# Swapping side chains on a nanobody against a PilZ domain protein

Our target is a PilZ domain-containing protein from Hyphomicrobiales.

Target sequence: MSAERRKETRNPCYLRADIIVNTESGPLPAEAHDISERGMRLVVLNPKKLPDEFIVSIPRRHFREIVRVVRRDEKEVGVLIQSVAPPPVTKF

Starting nanobody, numbered straight along the chain: QVQLQESGGGLVQAGGSLRVSCAASGRTSSILVTAWFRQAPGKEREFLAAMNRGGKTEYGDSVRGRFTISRDYAKNSVDLQLDGLRPEDTAVYYCAALRVDVLSSRESYYRYWGQGTQVTVSS

Every structure and change in binding we discuss is a computer's prediction, and none has been measured.

## Step 1: Tyr110 to Trp

Were the binder to take on Tyr110 to Trp, we would expect about the same binding. This position lies in the CDR3 loop, and neither ring keeps steady contact with the target, so the larger one seems to have nothing to add. The starting sequence remains our template, the best design so far, on which each new swap is made and judged.

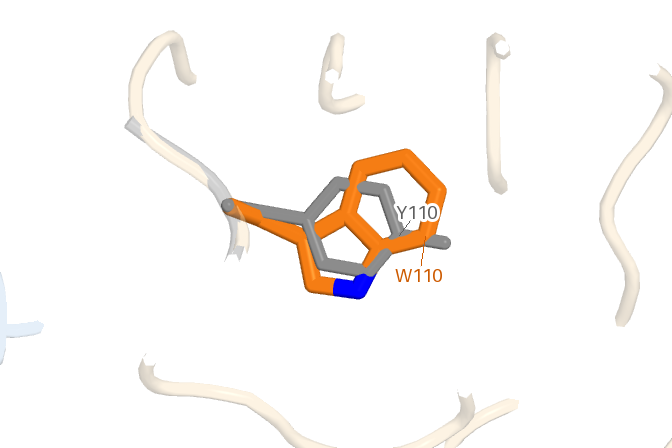
Tyr110 to Trp, with the old side chain gray and the new one orange; target residues would be blue, but none is near enough to draw. Each close-up shows one of several predicted models, with close polar atoms joined by dashes; the description keeps to bonds found in a majority of the models.

## Step 2: Val100 to Gly

If the binder is given Val100 to Gly, it will likely bind far worse. This CDR3 valine nestles against the target's Glu53, Phe54 and Ile66, and with glycine the complex cannot be placed reliably. Glycine removes a hydrophobic side chain and loosens the backbone, and either could matter. We keep valine.

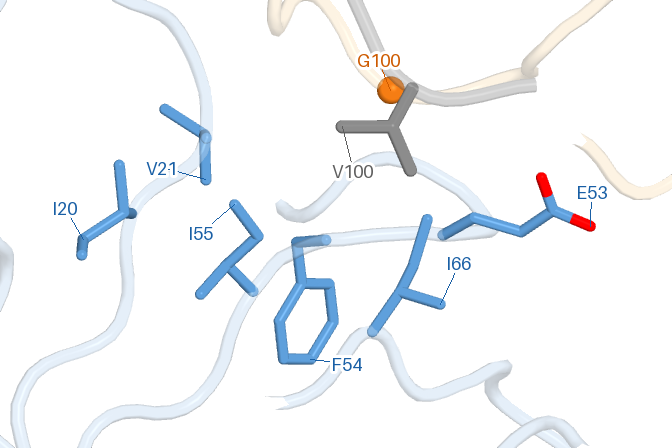
Val100 to Gly, among target residues including Glu53, Phe54 and Ile66.

## Step 3: Arg99 to Lys and Asp101 to Thr

If Arg99 to Lys and Asp101 to Thr are introduced in CDR3, the computed verdict is severely impaired binding. In the template, Arg99 forms a salt bridge with the target's Glu53, while Asp101 rests against target Asn22 and hydrogen-bonds to Thr23, backbone to backbone. The variant has no dependable structure. Lysine keeps the charge with a shorter reach, but we cannot tell which swap does the damage.

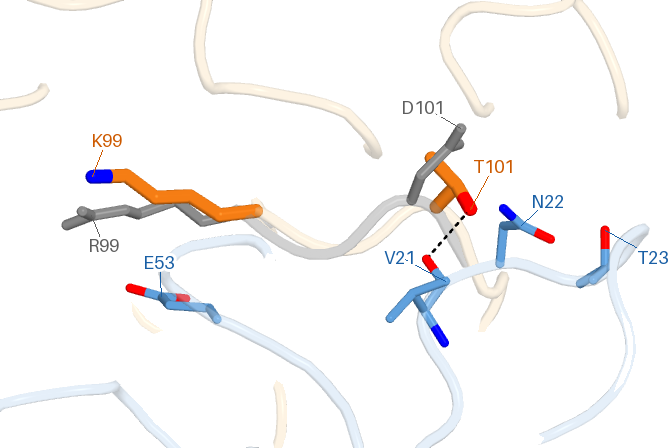
Arg99 to Lys and Asp101 to Thr, with the target's Val21, Asn22, Thr23 and Glu53.

## Step 4: Arg111 to Ala

Arg111 to Ala is predicted to render the binder more potent at binding. The arginine, late in CDR3, lies against the target's Gln82, whereas alanine only grazes Val84. Elsewhere, the binder's framework residues Gln39 and Arg45 engage target Thr90, although Arg45 leaves target Pro87, and the binder's Lys56 meets target Thr23. Perhaps shedding a long, charged side chain lets the nanobody settle more comfortably. This becomes our template.

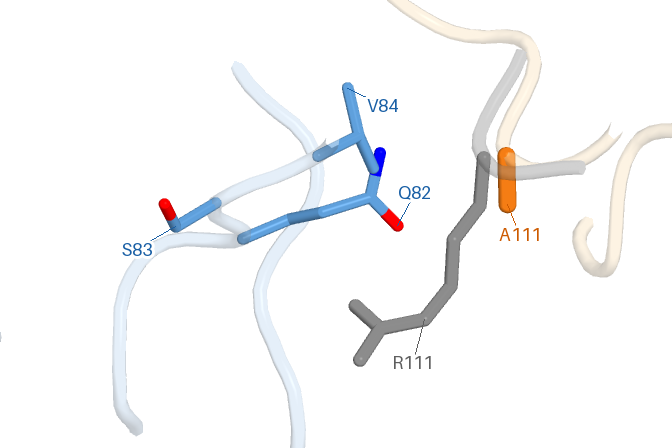
Arg111 to Ala, beside the target's Gln82, Ser83 and Val84.

## Step 5: Asp101 to Leu

On this prediction, Asp101 to Leu would make binding much weaker. Leucine keeps both the contact with the target's Asn22 and the backbone bond to Thr23, so look further out. The binder's Leu103 and Lys56 let go of target Thr23, though the binder's Val102 now touches it, and framework Arg45 loses its hydrogen bond to target Thr90. Aspartate may help shape the loop, and we keep it.

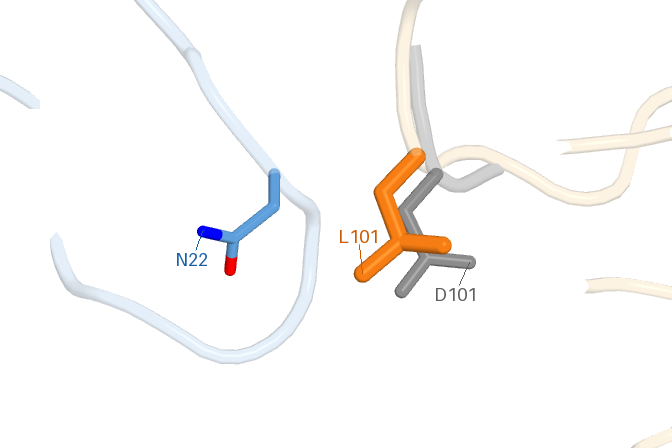
Asp101 to Leu near the target's Asn22, with the old binder overlaid on the new pose.

## Step 6: Glu107 to Arg and Tyr110 to Arg

If Glu107 to Arg and Tyr110 to Arg are engineered into CDR3, the target is expected to find the binder a far looser partner. The original residues only brush the target's Pro87 and Val84, respectively, yet the variant finds no convincing docked position. Such light contacts hardly explain that. The sharp rise in positive charge or a changed loop shape might.

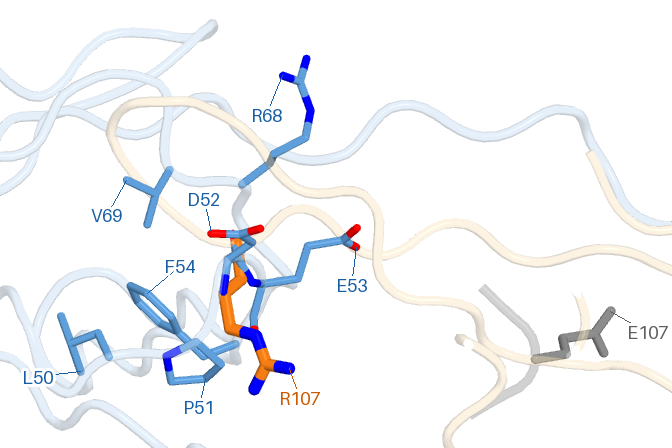
Glu107 to Arg, overlaid on the earlier pose, near target residues including Asp52, Glu53 and Arg68.

## Step 7: Val100 to Asn and Ala111 to Trp

Were the binder to take on Val100 to Asn and Ala111 to Trp, the modelled result would be a large loss of binding. Asparagine brings a polar amide to the position facing the target's Phe54 and Ile66, and tryptophan adds bulk where alanine skims target Val84. Both are plausible culprits, but the variant's placement is uncertain and we cannot separate them.

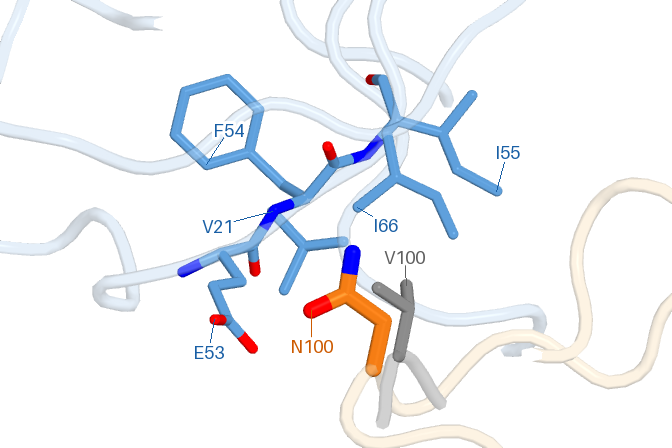
Val100 to Asn, with the target's Val21, Glu53, Phe54, Ile55 and Ile66.

## Step 8: Tyr109 to Gln

Give the binder Tyr109 to Gln, and it will likely bind much worse. This CDR3 tyrosine lies across the target's Ile55 and Ile66, hydrogen-bonds to the backbone of target Arg64, and uses its own backbone to bond to target Gln82. Glutamine retains only the Ile66 contact, and the binder's Arg106 loses its salt bridge to target Glu65. A flexible amide seems a poor substitute for that broad ring.

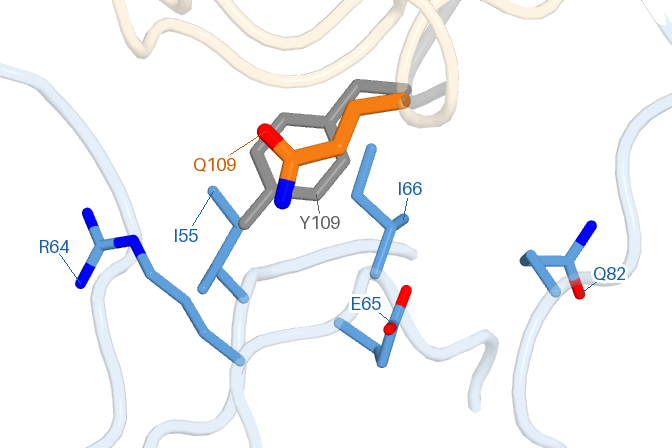
Tyr109 to Gln, with the target's Ile55, Arg64, Glu65, Ile66 and Gln82.

## Step 9: Leu103 to Thr and Tyr109 to Met

If we introduce Leu103 to Thr and Tyr109 to Met, the predicted verdict is heavily impaired binding. Threonine loses the backbone hydrogen bond that Leu103 makes from CDR3 to the target's Thr23. Methionine still covers the target's Ile55 and Ile66, but makes none of tyrosine's hydrogen bonds. Hydrophobic contact alone may be insufficient, though either swap could account for the loss.

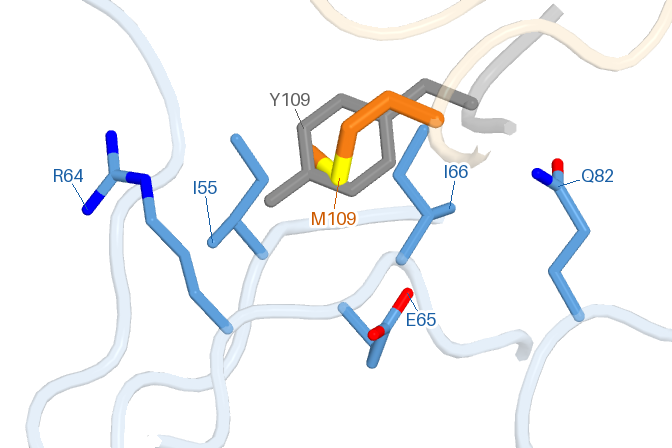
Tyr109 to Met, shown with target residues including Ile55, Arg64 and Ile66.

## Step 10: Val100 to Pro and Tyr110 to Leu

Val100 to Pro with Tyr110 to Leu is computed to leave the binder far less potent at binding. No trustworthy complex emerges. Proline is nonpolar, but it constrains the backbone where valine fits against the target's Glu53, Phe54 and Ile66. Tyr110 merely skims target Val84, which makes proline the likelier suspect without proving the case.

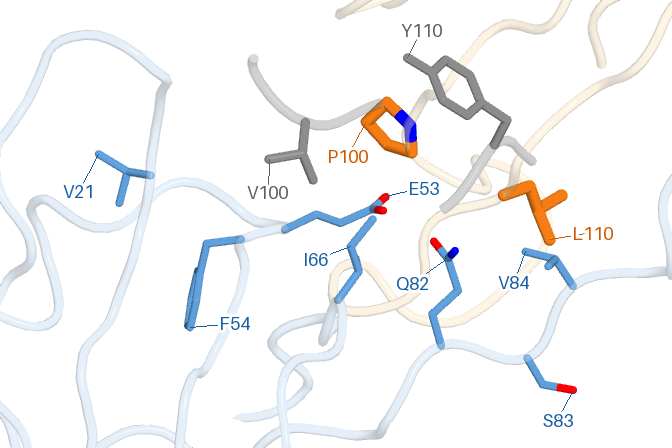
Val100 to Pro and Tyr110 to Leu, overlaid on the earlier pose, with target residues including Phe54, Ile66 and Val84.

## Step 11: Leu98 to Asp

By this calculation, Leu98 to Asp would weaken binding greatly. This CDR3 leucine has only a glancing contact with the target's Ile66, yet with aspartate the binder has no clear way to dock. That contact seems too small to explain the loss. Leucine may support the loop from a sheltered spot where a charge is costly.

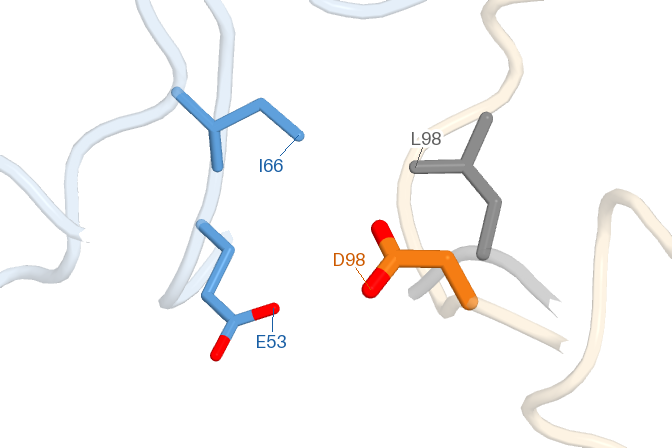
Leu98 to Asp, near the target's Glu53 and Ile66.

## Step 12: Tyr109 to Asp

With Tyr109 to Asp engineered in, the target is predicted to find the binder a looser partner. Aspartate gives up tyrosine's hydrogen bonds and its hold on the target's Ile55 and Ile66, forming a salt bridge with target Arg64 instead. The binder's Arg106 loses its own polar bonds and ends up near that same positive Arg64. The new bridge may explain why this costs less than glutamine, but tyrosine stays.

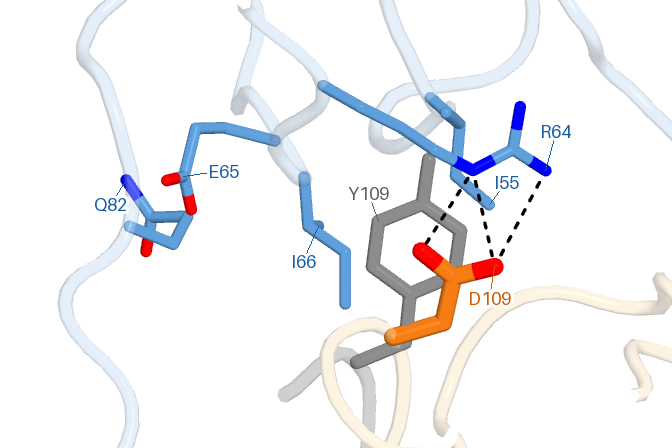
Tyr109 to Asp, with the target's Ile55, Arg64, Glu65, Ile66 and Gln82.

## Step 13: Tyr109 to Val

Were the binder to carry Tyr109 to Val, we would expect a steep loss of binding. There is no reliable arrangement to inspect here. Valine is hydrophobic, but it is probably too short to span the target's Ile55 and Ile66, and it has no hydroxyl to offer the backbone of target Arg64.

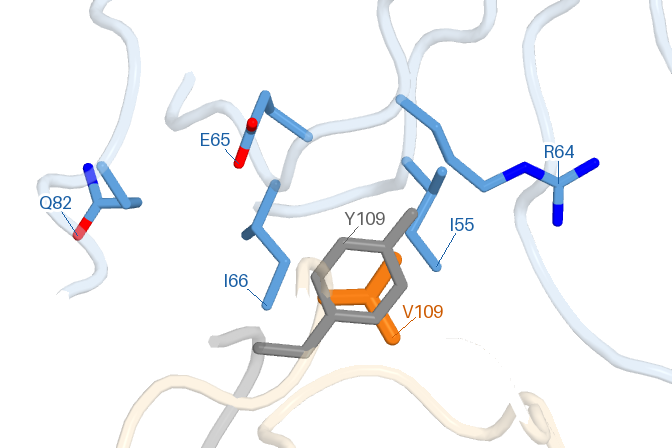
Tyr109 to Val, beside target residues including Ile55, Arg64 and Ile66.

## Step 14: Arg106 to Ser

If the binder is given Arg106 to Ser, it will likely bind far worse. From CDR3, arginine reaches the target's Glu65 with a salt bridge and the backbone of Arg64 with a hydrogen bond. Serine makes no lasting contact. The binder's Tyr109 also slips off target Ile66 and trades its bond to the Arg64 backbone for one to the side chain. Arginine and tyrosine appear to work together, so the template stands.

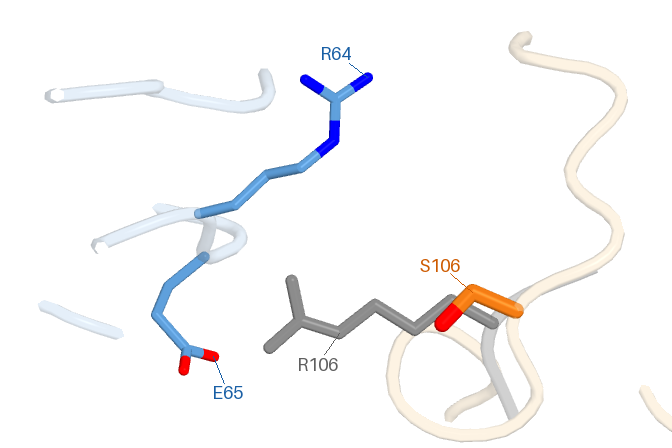
Arg106 to Ser, with the target's Arg64 and Glu65.

## Step 15: Leu98 to Met and Tyr110 to Phe

If Leu98 to Met and Tyr110 to Phe are introduced, the computed verdict is improved binding. Like their predecessors, the new residues only brush the target's Ile66 and Val84, respectively. What is new is a hydrogen bond from the backbone of the binder's Ser108 to target Gln82. These conservative swaps may adjust how CDR3 sits, though we cannot credit either alone. Both join Ala111 in the template.

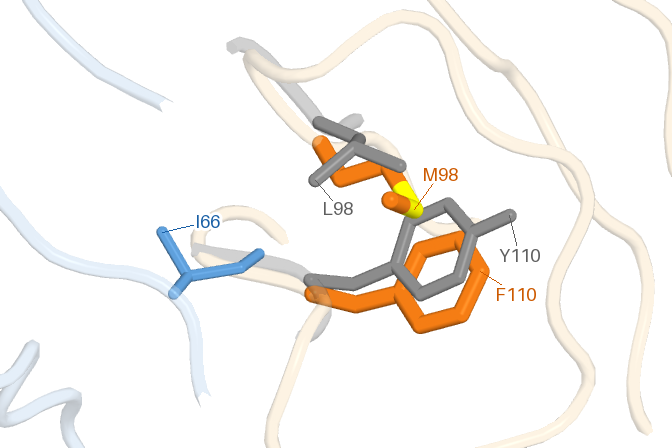
Leu98 to Met and Tyr110 to Phe, with the target's Ile66.

## Step 16: Ala111 to Arg

Ala111 to Arg, which restores the starting residue, is modelled as making the binder less potent at binding. Where alanine grazes the target's Val84, arginine gains a salt bridge to target Glu53 and a hydrogen bond to Gln82. But it also approaches the target's positive Arg68. Repulsion, or the cost of confining a long charged side chain, may outweigh the new bonds. We stay with alanine.

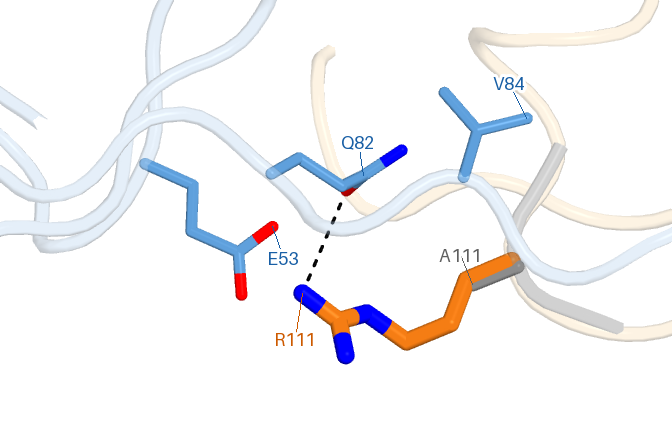
Ala111 to Arg, among the target's Glu53, Gln82 and Val84.

## Step 17: Arg99 to Glu and Ser108 to Asp

On this prediction, Arg99 to Glu with Ser108 to Asp would make binding much weaker. Glu99 pairs with the target's Arg68, but faces a like charge in arginine's former partner, Glu53. Asp108 loses serine's backbone bond to target Gln82 and sits near the target's acidic Glu65. The binder shifts, its Gln39 and Pro41 leaving target Thr90 and Phe92. Repulsion at either swapped position could be responsible.

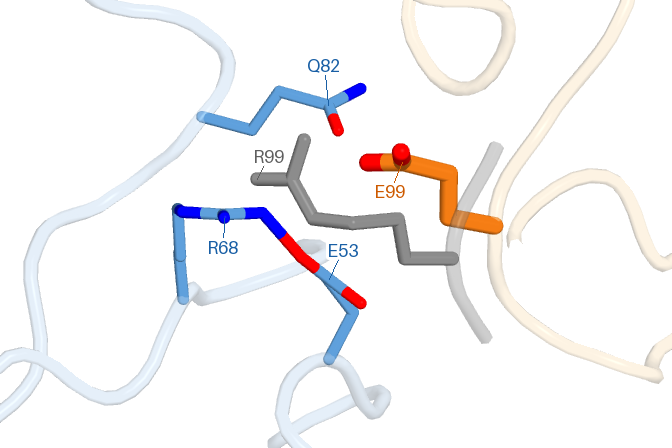
Arg99 to Glu, with the target's Glu53, Arg68 and Gln82.

## Step 18: Arg106 to Tyr and Tyr109 to Ser

If Arg106 to Tyr and Tyr109 to Ser are engineered in, we expect the target to find a much looser partner. Tyr106 leans on the target's Arg64 and Ser109 on its Ile55, but the hydrogen bonds from both positions disappear, along with the contacts to target Glu65 and Ile66. The binder moves and its framework contacts rearrange. A ring at 106 apparently cannot make up for what the pair gives away.

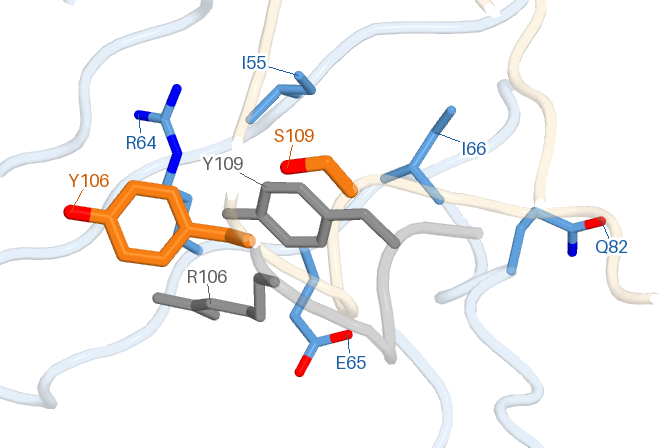
Arg106 to Tyr and Tyr109 to Ser, with target residues including Ile55, Arg64 and Glu65.

## Step 19: Lys56 to Gln and Tyr109 to Phe

Were the binder to take on Lys56 to Gln and Tyr109 to Phe, the predicted result would be a loss of binding. In CDR2, glutamine rests against the target's Glu24, which lysine only skims. Phenylalanine still covers target Ile55 and Ile66 and also touches Arg64 and Glu65, but tyrosine's hydrogen bonds vanish, as does the bond from the binder's Ser108 to target Gln82. The missing hydroxyl is a reasonable suspect, though it is not tested alone. We adopt neither swap.

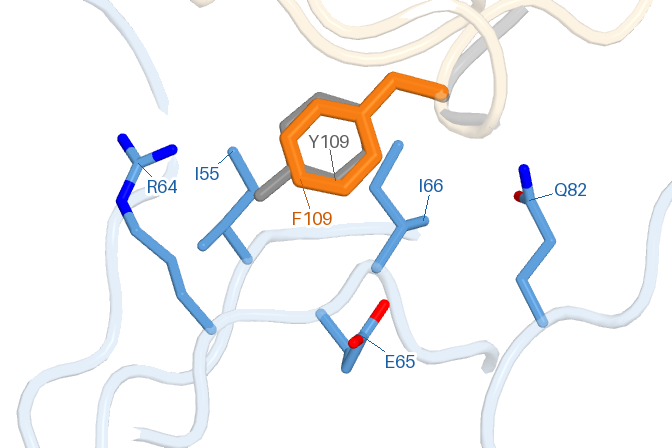
Tyr109 to Phe, with the target's Ile55, Arg64, Glu65, Ile66 and Gln82.

## What this target wants

Our best design is the template from step 15, carrying Leu98 to Met, Tyr110 to Phe and Arg111 to Ala. It is predicted to bind far better than the starting nanobody, with a confidently modelled interface.

Final sequence: QVQLQESGGGLVQAGGSLRVSCAASGRTSSILVTAWFRQAPGKEREFLAAMNRGGKTEYGDSVRGRFTISRDYAKNSVDLQLDGLRPEDTAVYYCAAMRVDVLSSRESYFAYWGQGTQVTVSS

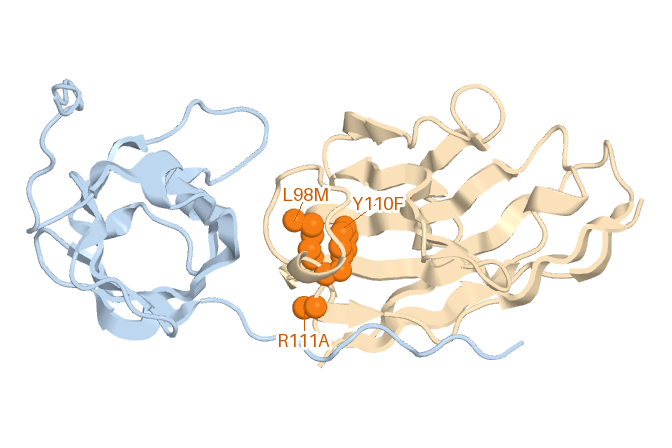
The whole final complex, with the target pale blue, the binder pale orange and the side chains that differ from the start as orange spheres.

The predictions favor leaving the central CDR3 contacts intact. That means a compact hydrophobic valine at binder position 100, against the target's Phe54 and Ile66, and a tyrosine at 109, offering a ring to target Ile55 and Ile66 and a hydroxyl to the Arg64 backbone. They favor arginine at 106 for the target's Glu65 and, on evidence from paired swaps only, at 99 for its Glu53. Aspartate is preferred to leucine at 101, where the loop's backbone bonds to target Thr23.

The binder's framework contributes too: Gln39, Pro41, Arg45, Val92, Tyr94 and Trp113 hold the target's tail from Pro87 to Phe92, though no step tests alternatives there.

The predicted gains come at the margins of the interface, from a small residue at binder position 111 and from methionine at 98 together with phenylalanine at 110. So the predictions favor tuning those edges while avoiding glycine at 100, aspartate at 98, arginine at 111, smaller side chains at 106 or 109 and, probably, acids facing the target's Glu53 and Glu65.